Biochemist: The target is a putative addiction module antidote protein from Alphaproteobacteria: MPIKTTKWNLEEHFTTPESQRALLDDALETGDAGHIANAIGIIARARGITEVAEQAGVTRMALYKGLTKDGDPKLSTVLGVLEALGYKLTAKAA

The starting nanobody, numbered sequentially, is: QVQLVESGGGLVQAGGSLRLSCAASGSFFVILNSGWYRQAPGKERELVAAITLERITKYADSVKGRFTISRDNAKNTVYLQMNSLKPEDTAVYYCNFDIVLEEDDEYYDADYWGKGTPVTVSS

This is the structural model for those sequences.
């Protein structure tokens, strides 16, 4: 039996609304779908994946698998998650 | 039920390299956070390296720049590349997975530890 140890909470780096917004903005600036999905996933886990999934109308598993650099989530999922997080997607002219 | 397969340990001379792997097998699960912890005789288990589903990493100060953690989500495998090994790195290395399982439309959070992989670094 391994000796009990305190595990590191790896999501602590993005716990404030300001850090979360900066992360999202930085990812959006890349224009890379994987980076964007990954950033949204970090924020969703920091805020509580169960509640985000419920509000977005999708399963927890769909979010875990889709909101990473490896995922290719449907646009409807991305928009639902962003709305659950209190964000609206807009566009700026180049 | 999730099964873990560990590999990669052994005896190596100082300055050498080893690559540990820890693979999970089973159905309908996702590995969230994972990592390696190590325990030398008479010491407490300590974090070596950890990685999240989103690939955010953390390293103990004693291994930064020498060790690299990575994950392959298609294979459900986490790797620890250990370079420039020192005798102080001698320990049993335990992989750890935080896993979410889906069965019968229900979700289960589970914490899995490997059996331990001995690493010995000779001077």
């Amino acid at each position: 039996m391994p000796i009990k140890t305190t595990k590191w909470n790896l999501e602590e780096h993005f716990t404030t609304p300001e850090s979360q917004r900066a992360l999202l903005d930085d990812a959006l600036e890349t224009g890379d779908a994987g980076h964007i999905a990954n950033a949204i996933g970090i924020i969703a886990r920091a805020r509580g994946i169960t509640e985000v999934a419920e509000q977005a109308g999708v399963t927890r598993m769909a979010l875990y698998k889709g909101l990473t650099k490896d995922g290719d989530p449907k646009l409807s999922t991305v928009l639902g998650v962003l709305e659950a997080l209190g964000y609206k997607l807009t566009a700026k002219a180049a | 039920q999730v099964q873990l397969v560990e590999s990669g340990g052994g005896l190596v001379q100082a300055g050498g390299s080893l690559r540990l792997s820890c693979a999970a097998s089973g159905s309908f699960f996702v590995i969230l956070n994972s990592g390696w912890y190590r325990q030398a005789p008479g010491k407490e288990r300590e974090l070596v390296a950890a990685i999240t589903l989103e690939r955010i990493t953390k390293y103990a100060d004693s291994v930064k720049g020498r060790f690299t953690i990575s994950r392959d989500n298609a294979k459900n495998t986490v790797y620890l590349q250990m370079n420039s090994l020192k005798p102080e790195d001698t320990a049993v290395y335990y992989c750890n997975f935080d896993i979410v399982l889906e069965e019968d439309d229900e979700y289960y959070d589970a914490d899995y530890w490997g059996k331990g992989t001995p690493v010995t670094v000779s001077s």

Structural biologist: All structures and binding effects here are predictions from computer models, not measurements.

Biochemist: What does N33R do in the binder's CDR1?

Structural biologist: It is predicted to impair binding. Asn33 hydrogen-bonds to the target's Arg45, while the variant has no reliable pose. Placing one positive charge beside another may be the trouble.

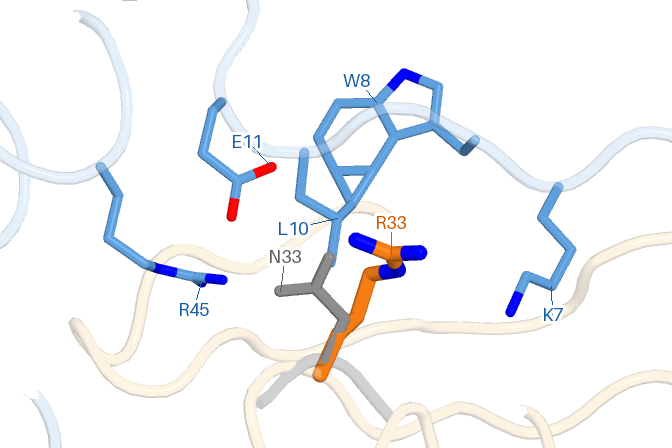
N33R overlaid on the earlier pose near target Glu11 and Arg45, with the old side chain gray, the new orange and target residues blue. The close-ups each come from a single predicted structure, whose polar contacts are dashed; some don't hold up in repeat predictions, and the text doesn't count them.

Biochemist: And N96L, in CDR3?

Structural biologist: Predicted binding is much weaker, and the placement is uncertain. Leucine's side chain cannot make Asn96's hydrogen bond to target Lys7, which may explain it.

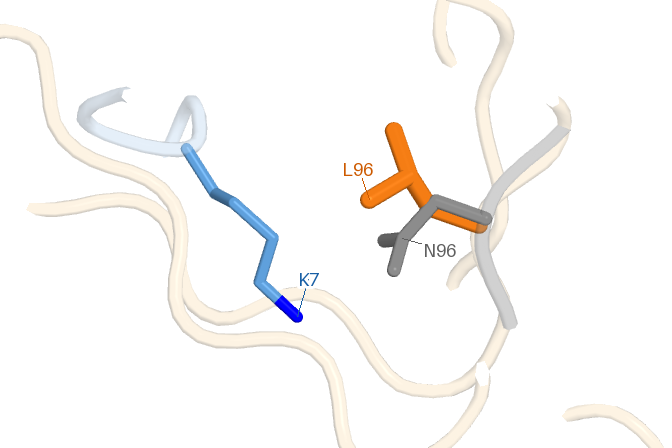
N96L overlaid on the earlier pose beside target Lys7.

Biochemist: How about F29W, L32W and I51R together?

Structural biologist: They rank far lower, without a dependable pose. Originally, Phe29 grazes target Lys65, Leu32 rests against target Tyr64, and Ile51 makes no lasting contact. Crowding is possible, but the culprit is unclear.

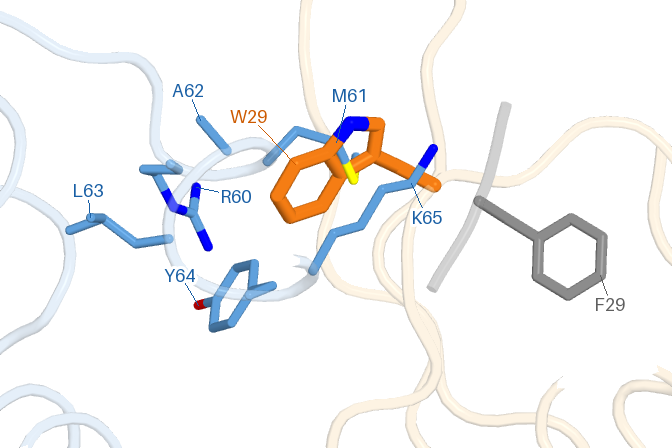
F29W overlaid on the earlier pose near target Met61, Tyr64 and Lys65.

Biochemist: What about Y107E in CDR3?

Structural biologist: It is predicted to improve binding and joins the working design. Tyr107 lies against target Arg60 and Met61. Glutamate still touches Arg60, adds a salt bridge to it, and hydrogen-bonds to the backbone of both residues. Its carboxylate seems to suit this positive patch better than a ring does.

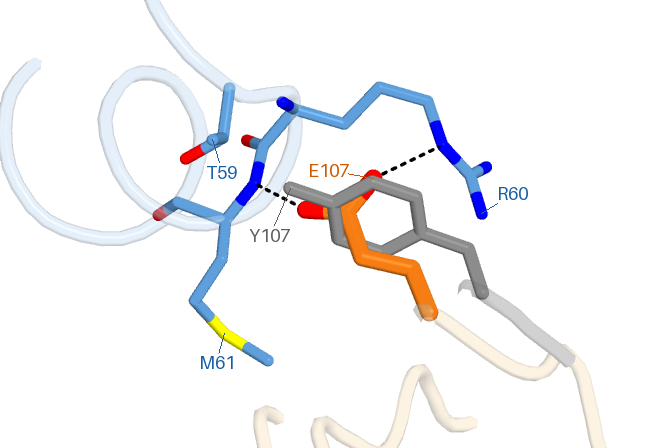
Y107E beside target Thr59, Arg60 and Met61.

Biochemist: Suppose we add E54V and E107D?

Structural biologist: The pair underperforms badly in silico, with no trustworthy pose. In CDR2, Glu54 contacts the target's helical Asn38, Gly41 and Ile42 and pairs with its Arg45. Valine cannot form that salt bridge, and aspartate shortens the reach toward target Arg60; either could contribute.

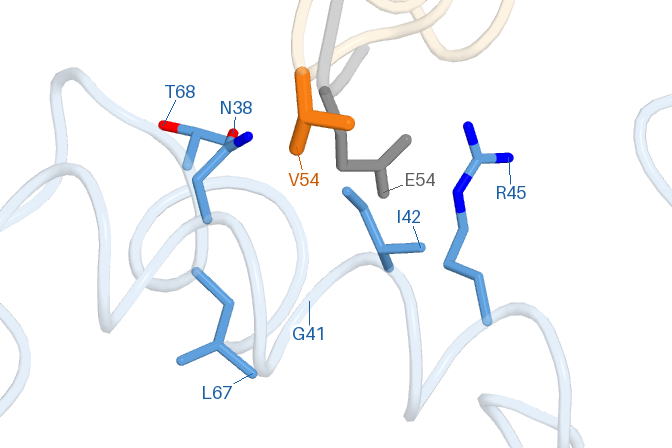
E54V overlaid on the earlier pose near target Asn38, Ile42 and Arg45.

Biochemist: And E107D with F28H and L53V?

Structural biologist: That ranks lower. Asp107 keeps the salt bridge to target Arg60 but loses the hydrogen bond to Met61's backbone. Val53 retains target Thr68 but gives up Tyr64, while binder position 28 only brushes Met61 either way. The shortened side chains may both cost something.

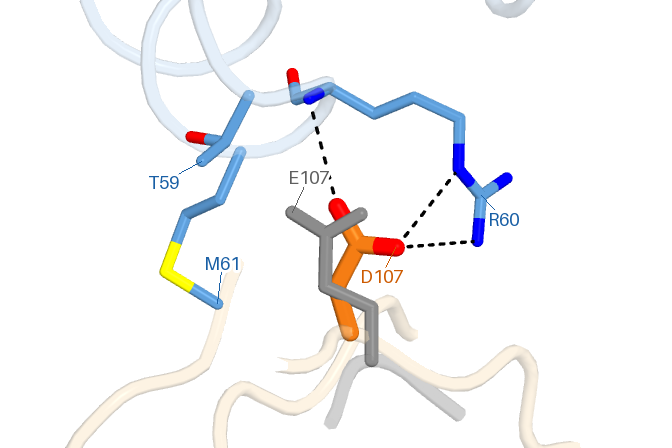
E107D beside target Thr59, Arg60 and Met61.

Biochemist: What does I56L do in CDR2?

Structural biologist: Predicted binding is essentially unchanged, so Ile56 stays. Leucine loses touch with target His13 but preserves the hydrophobic packing on Phe14 and Ile42.

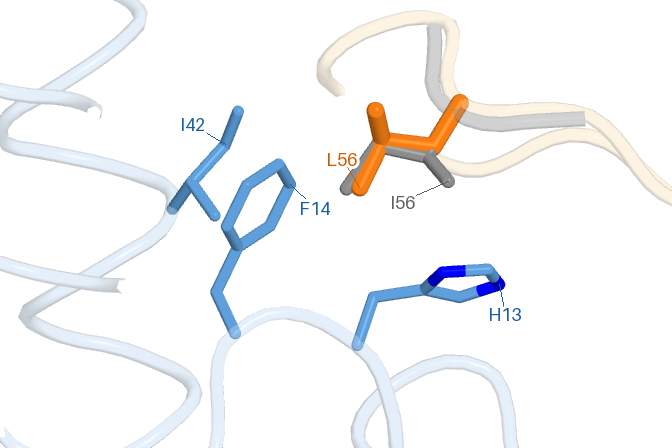
I56L near target His13, Phe14 and Ile42.

Biochemist: How do E54L and R55H fare?

Structural biologist: They rank much lower, and the model cannot place the binder confidently. The mutations remove charges that pair Glu54 with target Arg45 and Arg55 with target Asp70, a plausible cause.

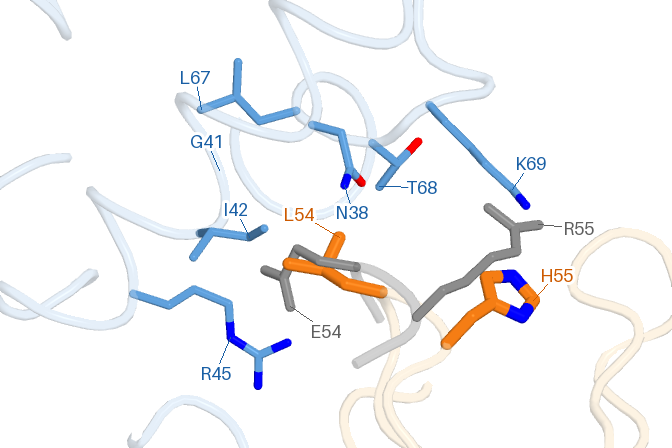
E54L and R55H near target Asn38, Arg45 and Thr68.

Biochemist: And L32I with D111E?

Structural biologist: They rank about level, and neither is kept here. Both are conservative: isoleucine still meets target Tyr64, and glutamate, in CDR3, preserves the salt bridge to target Lys7.

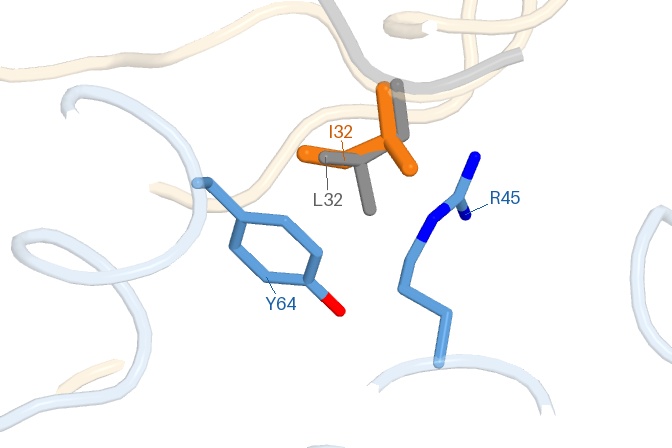
L32I near target Arg45 and Tyr64.

Biochemist: What happens with F29L, L53Y and R55V?

Structural biologist: Predicted binding is far weaker, with an unresolved pose. Phe29 has little contact to lose, but Leu53 fits against target Tyr64 and Thr68, where tyrosine might be too large. Valine also cannot replace Arg55's pairing with target Asp70.

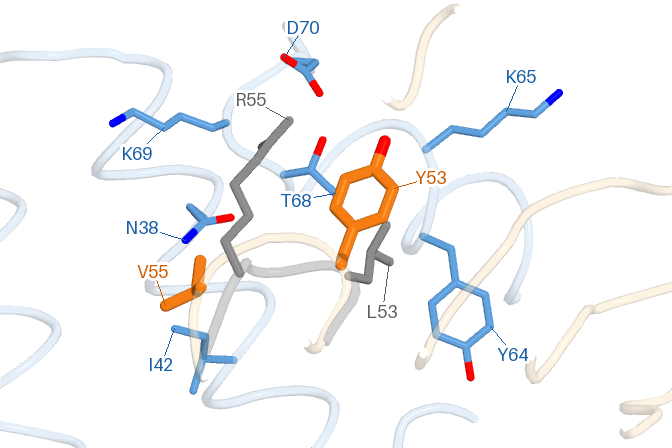
L53Y and R55V overlaid on the earlier pose near target Tyr64, Thr68 and Asp70.

Biochemist: What if N33R comes with A50M?

Structural biologist: The combination is predicted to impair binding severely. Arg33 reaches target Leu10, but trades a hydrogen bond to target Arg45 for a close approach of like charges. Met50, in CDR2, touches target Trp8 as alanine does, yet binder Tyr37 and Thr52 lose contacts there. Repulsion and crowding could both be involved.

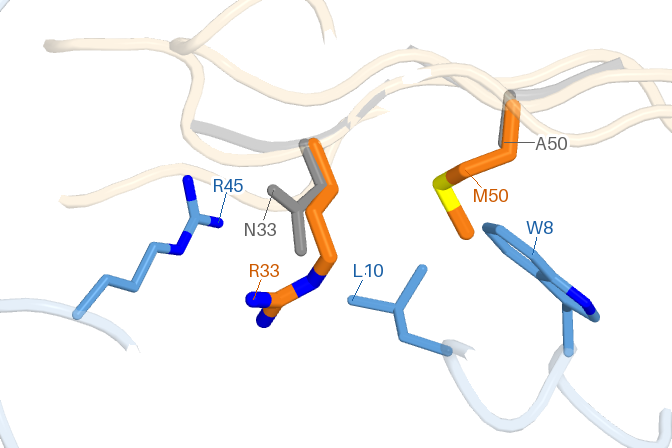
N33R and A50M near target Trp8, Leu10 and Arg45.

Biochemist: How about L32W, R55T and N96T?

Structural biologist: They underperform heavily in silico and yield no convincing pose. The original residues meet target Tyr64, Asp70 and Lys7, respectively. With all those sites altered together, the cause cannot be singled out.

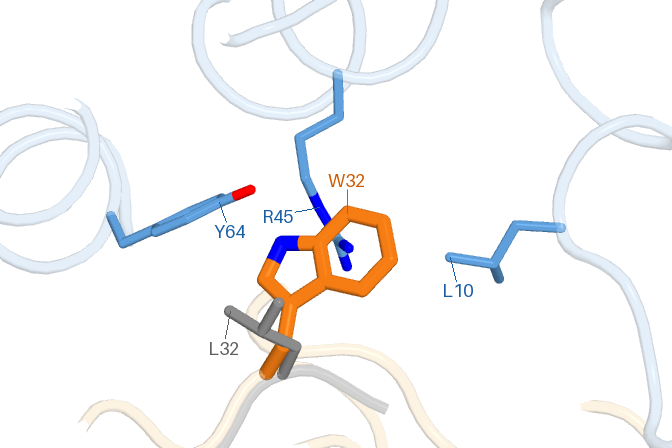
L32W overlaid on the earlier pose near target Leu10, Arg45 and Tyr64.

Biochemist: And L32I with E54Y?

Structural biologist: Predicted binding is stronger, and both enter the working design. Ile32 keeps the contact with target Tyr64. Tyr54 gives up the salt bridge to target Arg45 but packs against that residue, retains the contacts with Asn38, Gly41 and Ile42, and hydrogen-bonds to Gly41's backbone. So a negative charge is dispensable here. L32I was neutral alongside D111E, which points toward the tyrosine without isolating it.

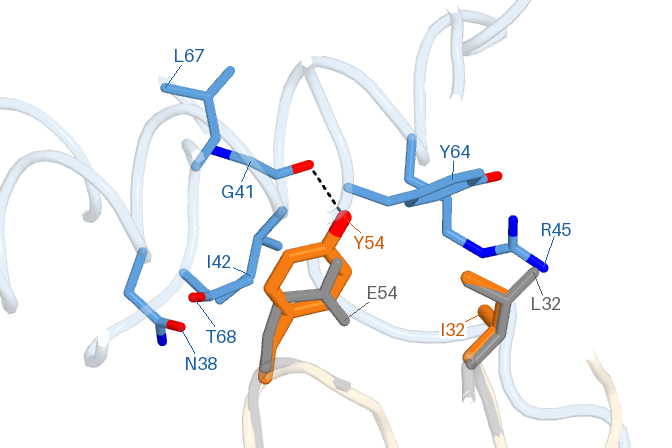
E54Y and L32I near target Gly41, Arg45 and Tyr64.

Biochemist: What do N33F, Y59V and D98E do together?

Structural biologist: They outperform the working design in silico, and all are carried forward. Asn33 by now only skims target Glu11 and Arg45, whereas phenylalanine settles against target Leu10. Glu98 keeps the salt bridge to target Lys7, and Val59 just reaches target Trp8, where tyrosine had no stable contact. Binder Ala50 also gains Leu10 and Thr52 hydrogen-bonds to Glu11, though Asn96 and Asp111 lose their bonds to Lys7. Better burial of Leu10 may help, but the credit cannot be divided.

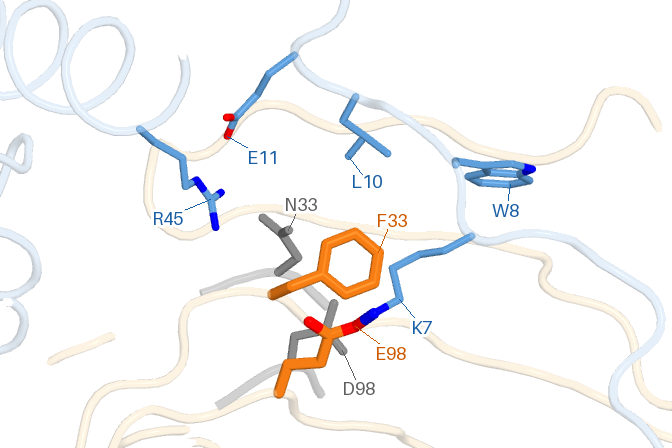
N33F and D98E near target Lys7, Leu10 and Glu11.

Biochemist: And A50S alone?

Structural biologist: It ranks far lower. Ala50 sits against target Trp8 and Leu10; serine holds only Trp8, and binder Thr52 and Tyr54 lose target Glu11. A hydroxyl is probably unwelcome in this hydrophobic spot.

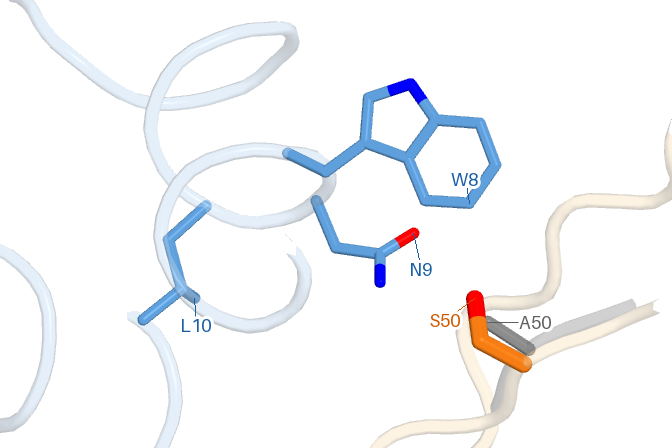
A50S beside target Trp8, Asn9 and Leu10.

Biochemist: What about Y54K, R55N and I56V?

Structural biologist: Predicted binding becomes much weaker, with no secure pose. Lysine replaces the ring beside target Arg45 with a like charge, asparagine cannot form the salt bridge to target Asp70, and valine offers less surface to target Phe14 and Ile42. Any of these could matter.

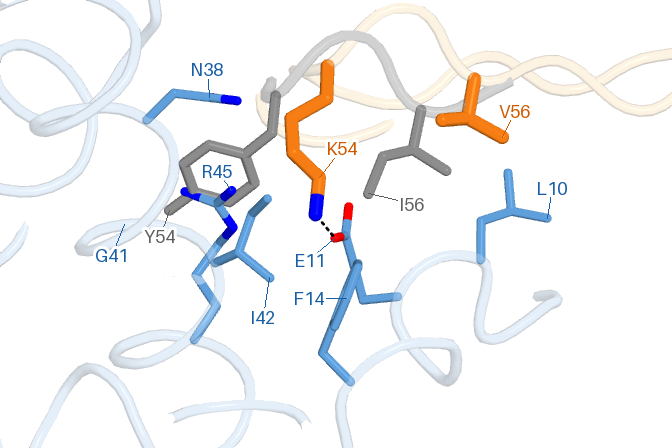
Y54K and I56V near target Phe14, Ile42 and Arg45.

Biochemist: And A50I with I56L?

Structural biologist: These are predicted to impair binding. Ile50 keeps target Trp8 and Leu10, but Leu56 loses target Glu11 and Ile42, and binder Thr52 and Tyr54 also lose Glu11. I56L was neutral in an earlier design, so extra bulk at position 50 is a reasonable suspect.

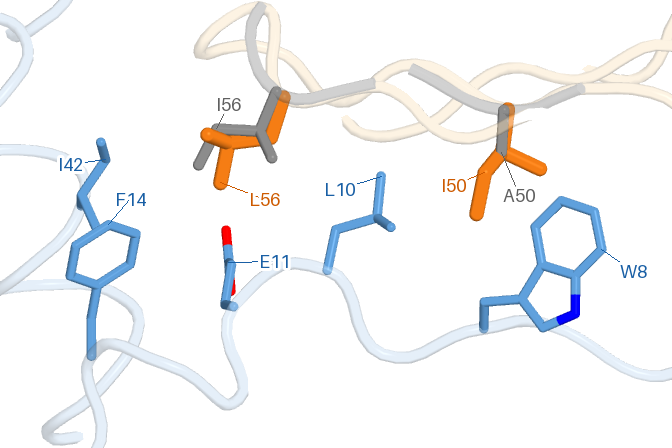
I56L and A50I near target Trp8, Leu10, Glu11 and Ile42.

Biochemist: What does L101I do in CDR3?

Structural biologist: Predicted binding holds steady, and Leu101 stays. Either side chain makes only glancing contact with target Met61.

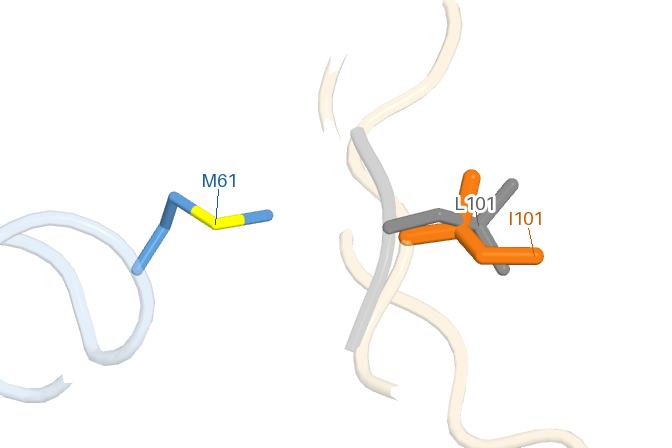
L101I beside target Met61.

Biochemist: Which design comes out best overall?

Structural biologist: The one carrying L32I, N33F, E54Y, Y59V, D98E and Y107E. It ranks far higher than the start, with a confidently modelled interface.

Its sequence is: QVQLVESGGGLVQAGGSLRLSCAASGSFFVIIFSGWYRQAPGKERELVAAITLYRITKVADSVKGRFTISRDNAKNTVYLQMNSLKPEDTAVYYCNFEIVLEEDDEEYDADYWGKGTPVTVSS

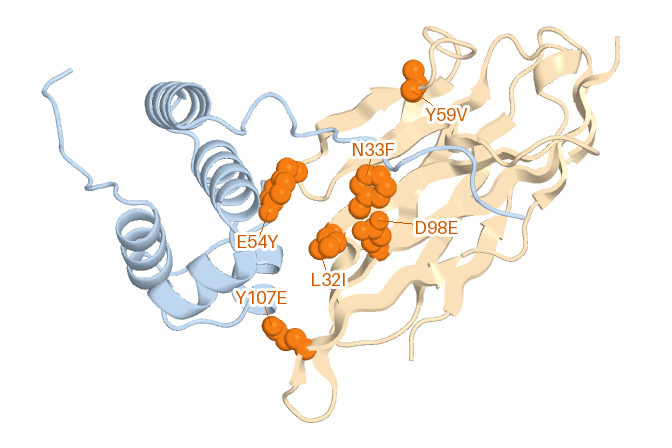
The final complex, with the target pale blue, the binder pale orange and the mutated side chains as orange spheres.

Biochemist: So what does this target want from a binder?

Structural biologist: The predictions favor hydrophobic packing supported by complementary charges. On the binder, that means small, nonpolar Ala50 against target Trp8 and Leu10, with Phe33 also covering Leu10 and Thr52 hydrogen-bonding to Glu11. Tyr54 supplies a ring and hydrogen bonds along the target helix from Asn38 to Arg45. Medium aliphatic residues suit binder positions 32 and 53, by target Tyr64, and position 56, by Phe14 and Ile42.

For charges, they favor binder Glu107 and Asp109 facing target Arg60, an acid at binder position 98 facing Lys7, and binder Arg55 facing Asp70. Glu107 has the clearest support, since its gain came from a single mutation.

They disfavor arginine at binder position 33, leucine at 96, and serine at 50. Bulk at 50, tryptophan at 32, valine, leucine or lysine at 54, and replacing Arg55 also look risky, though those appear only in combinations.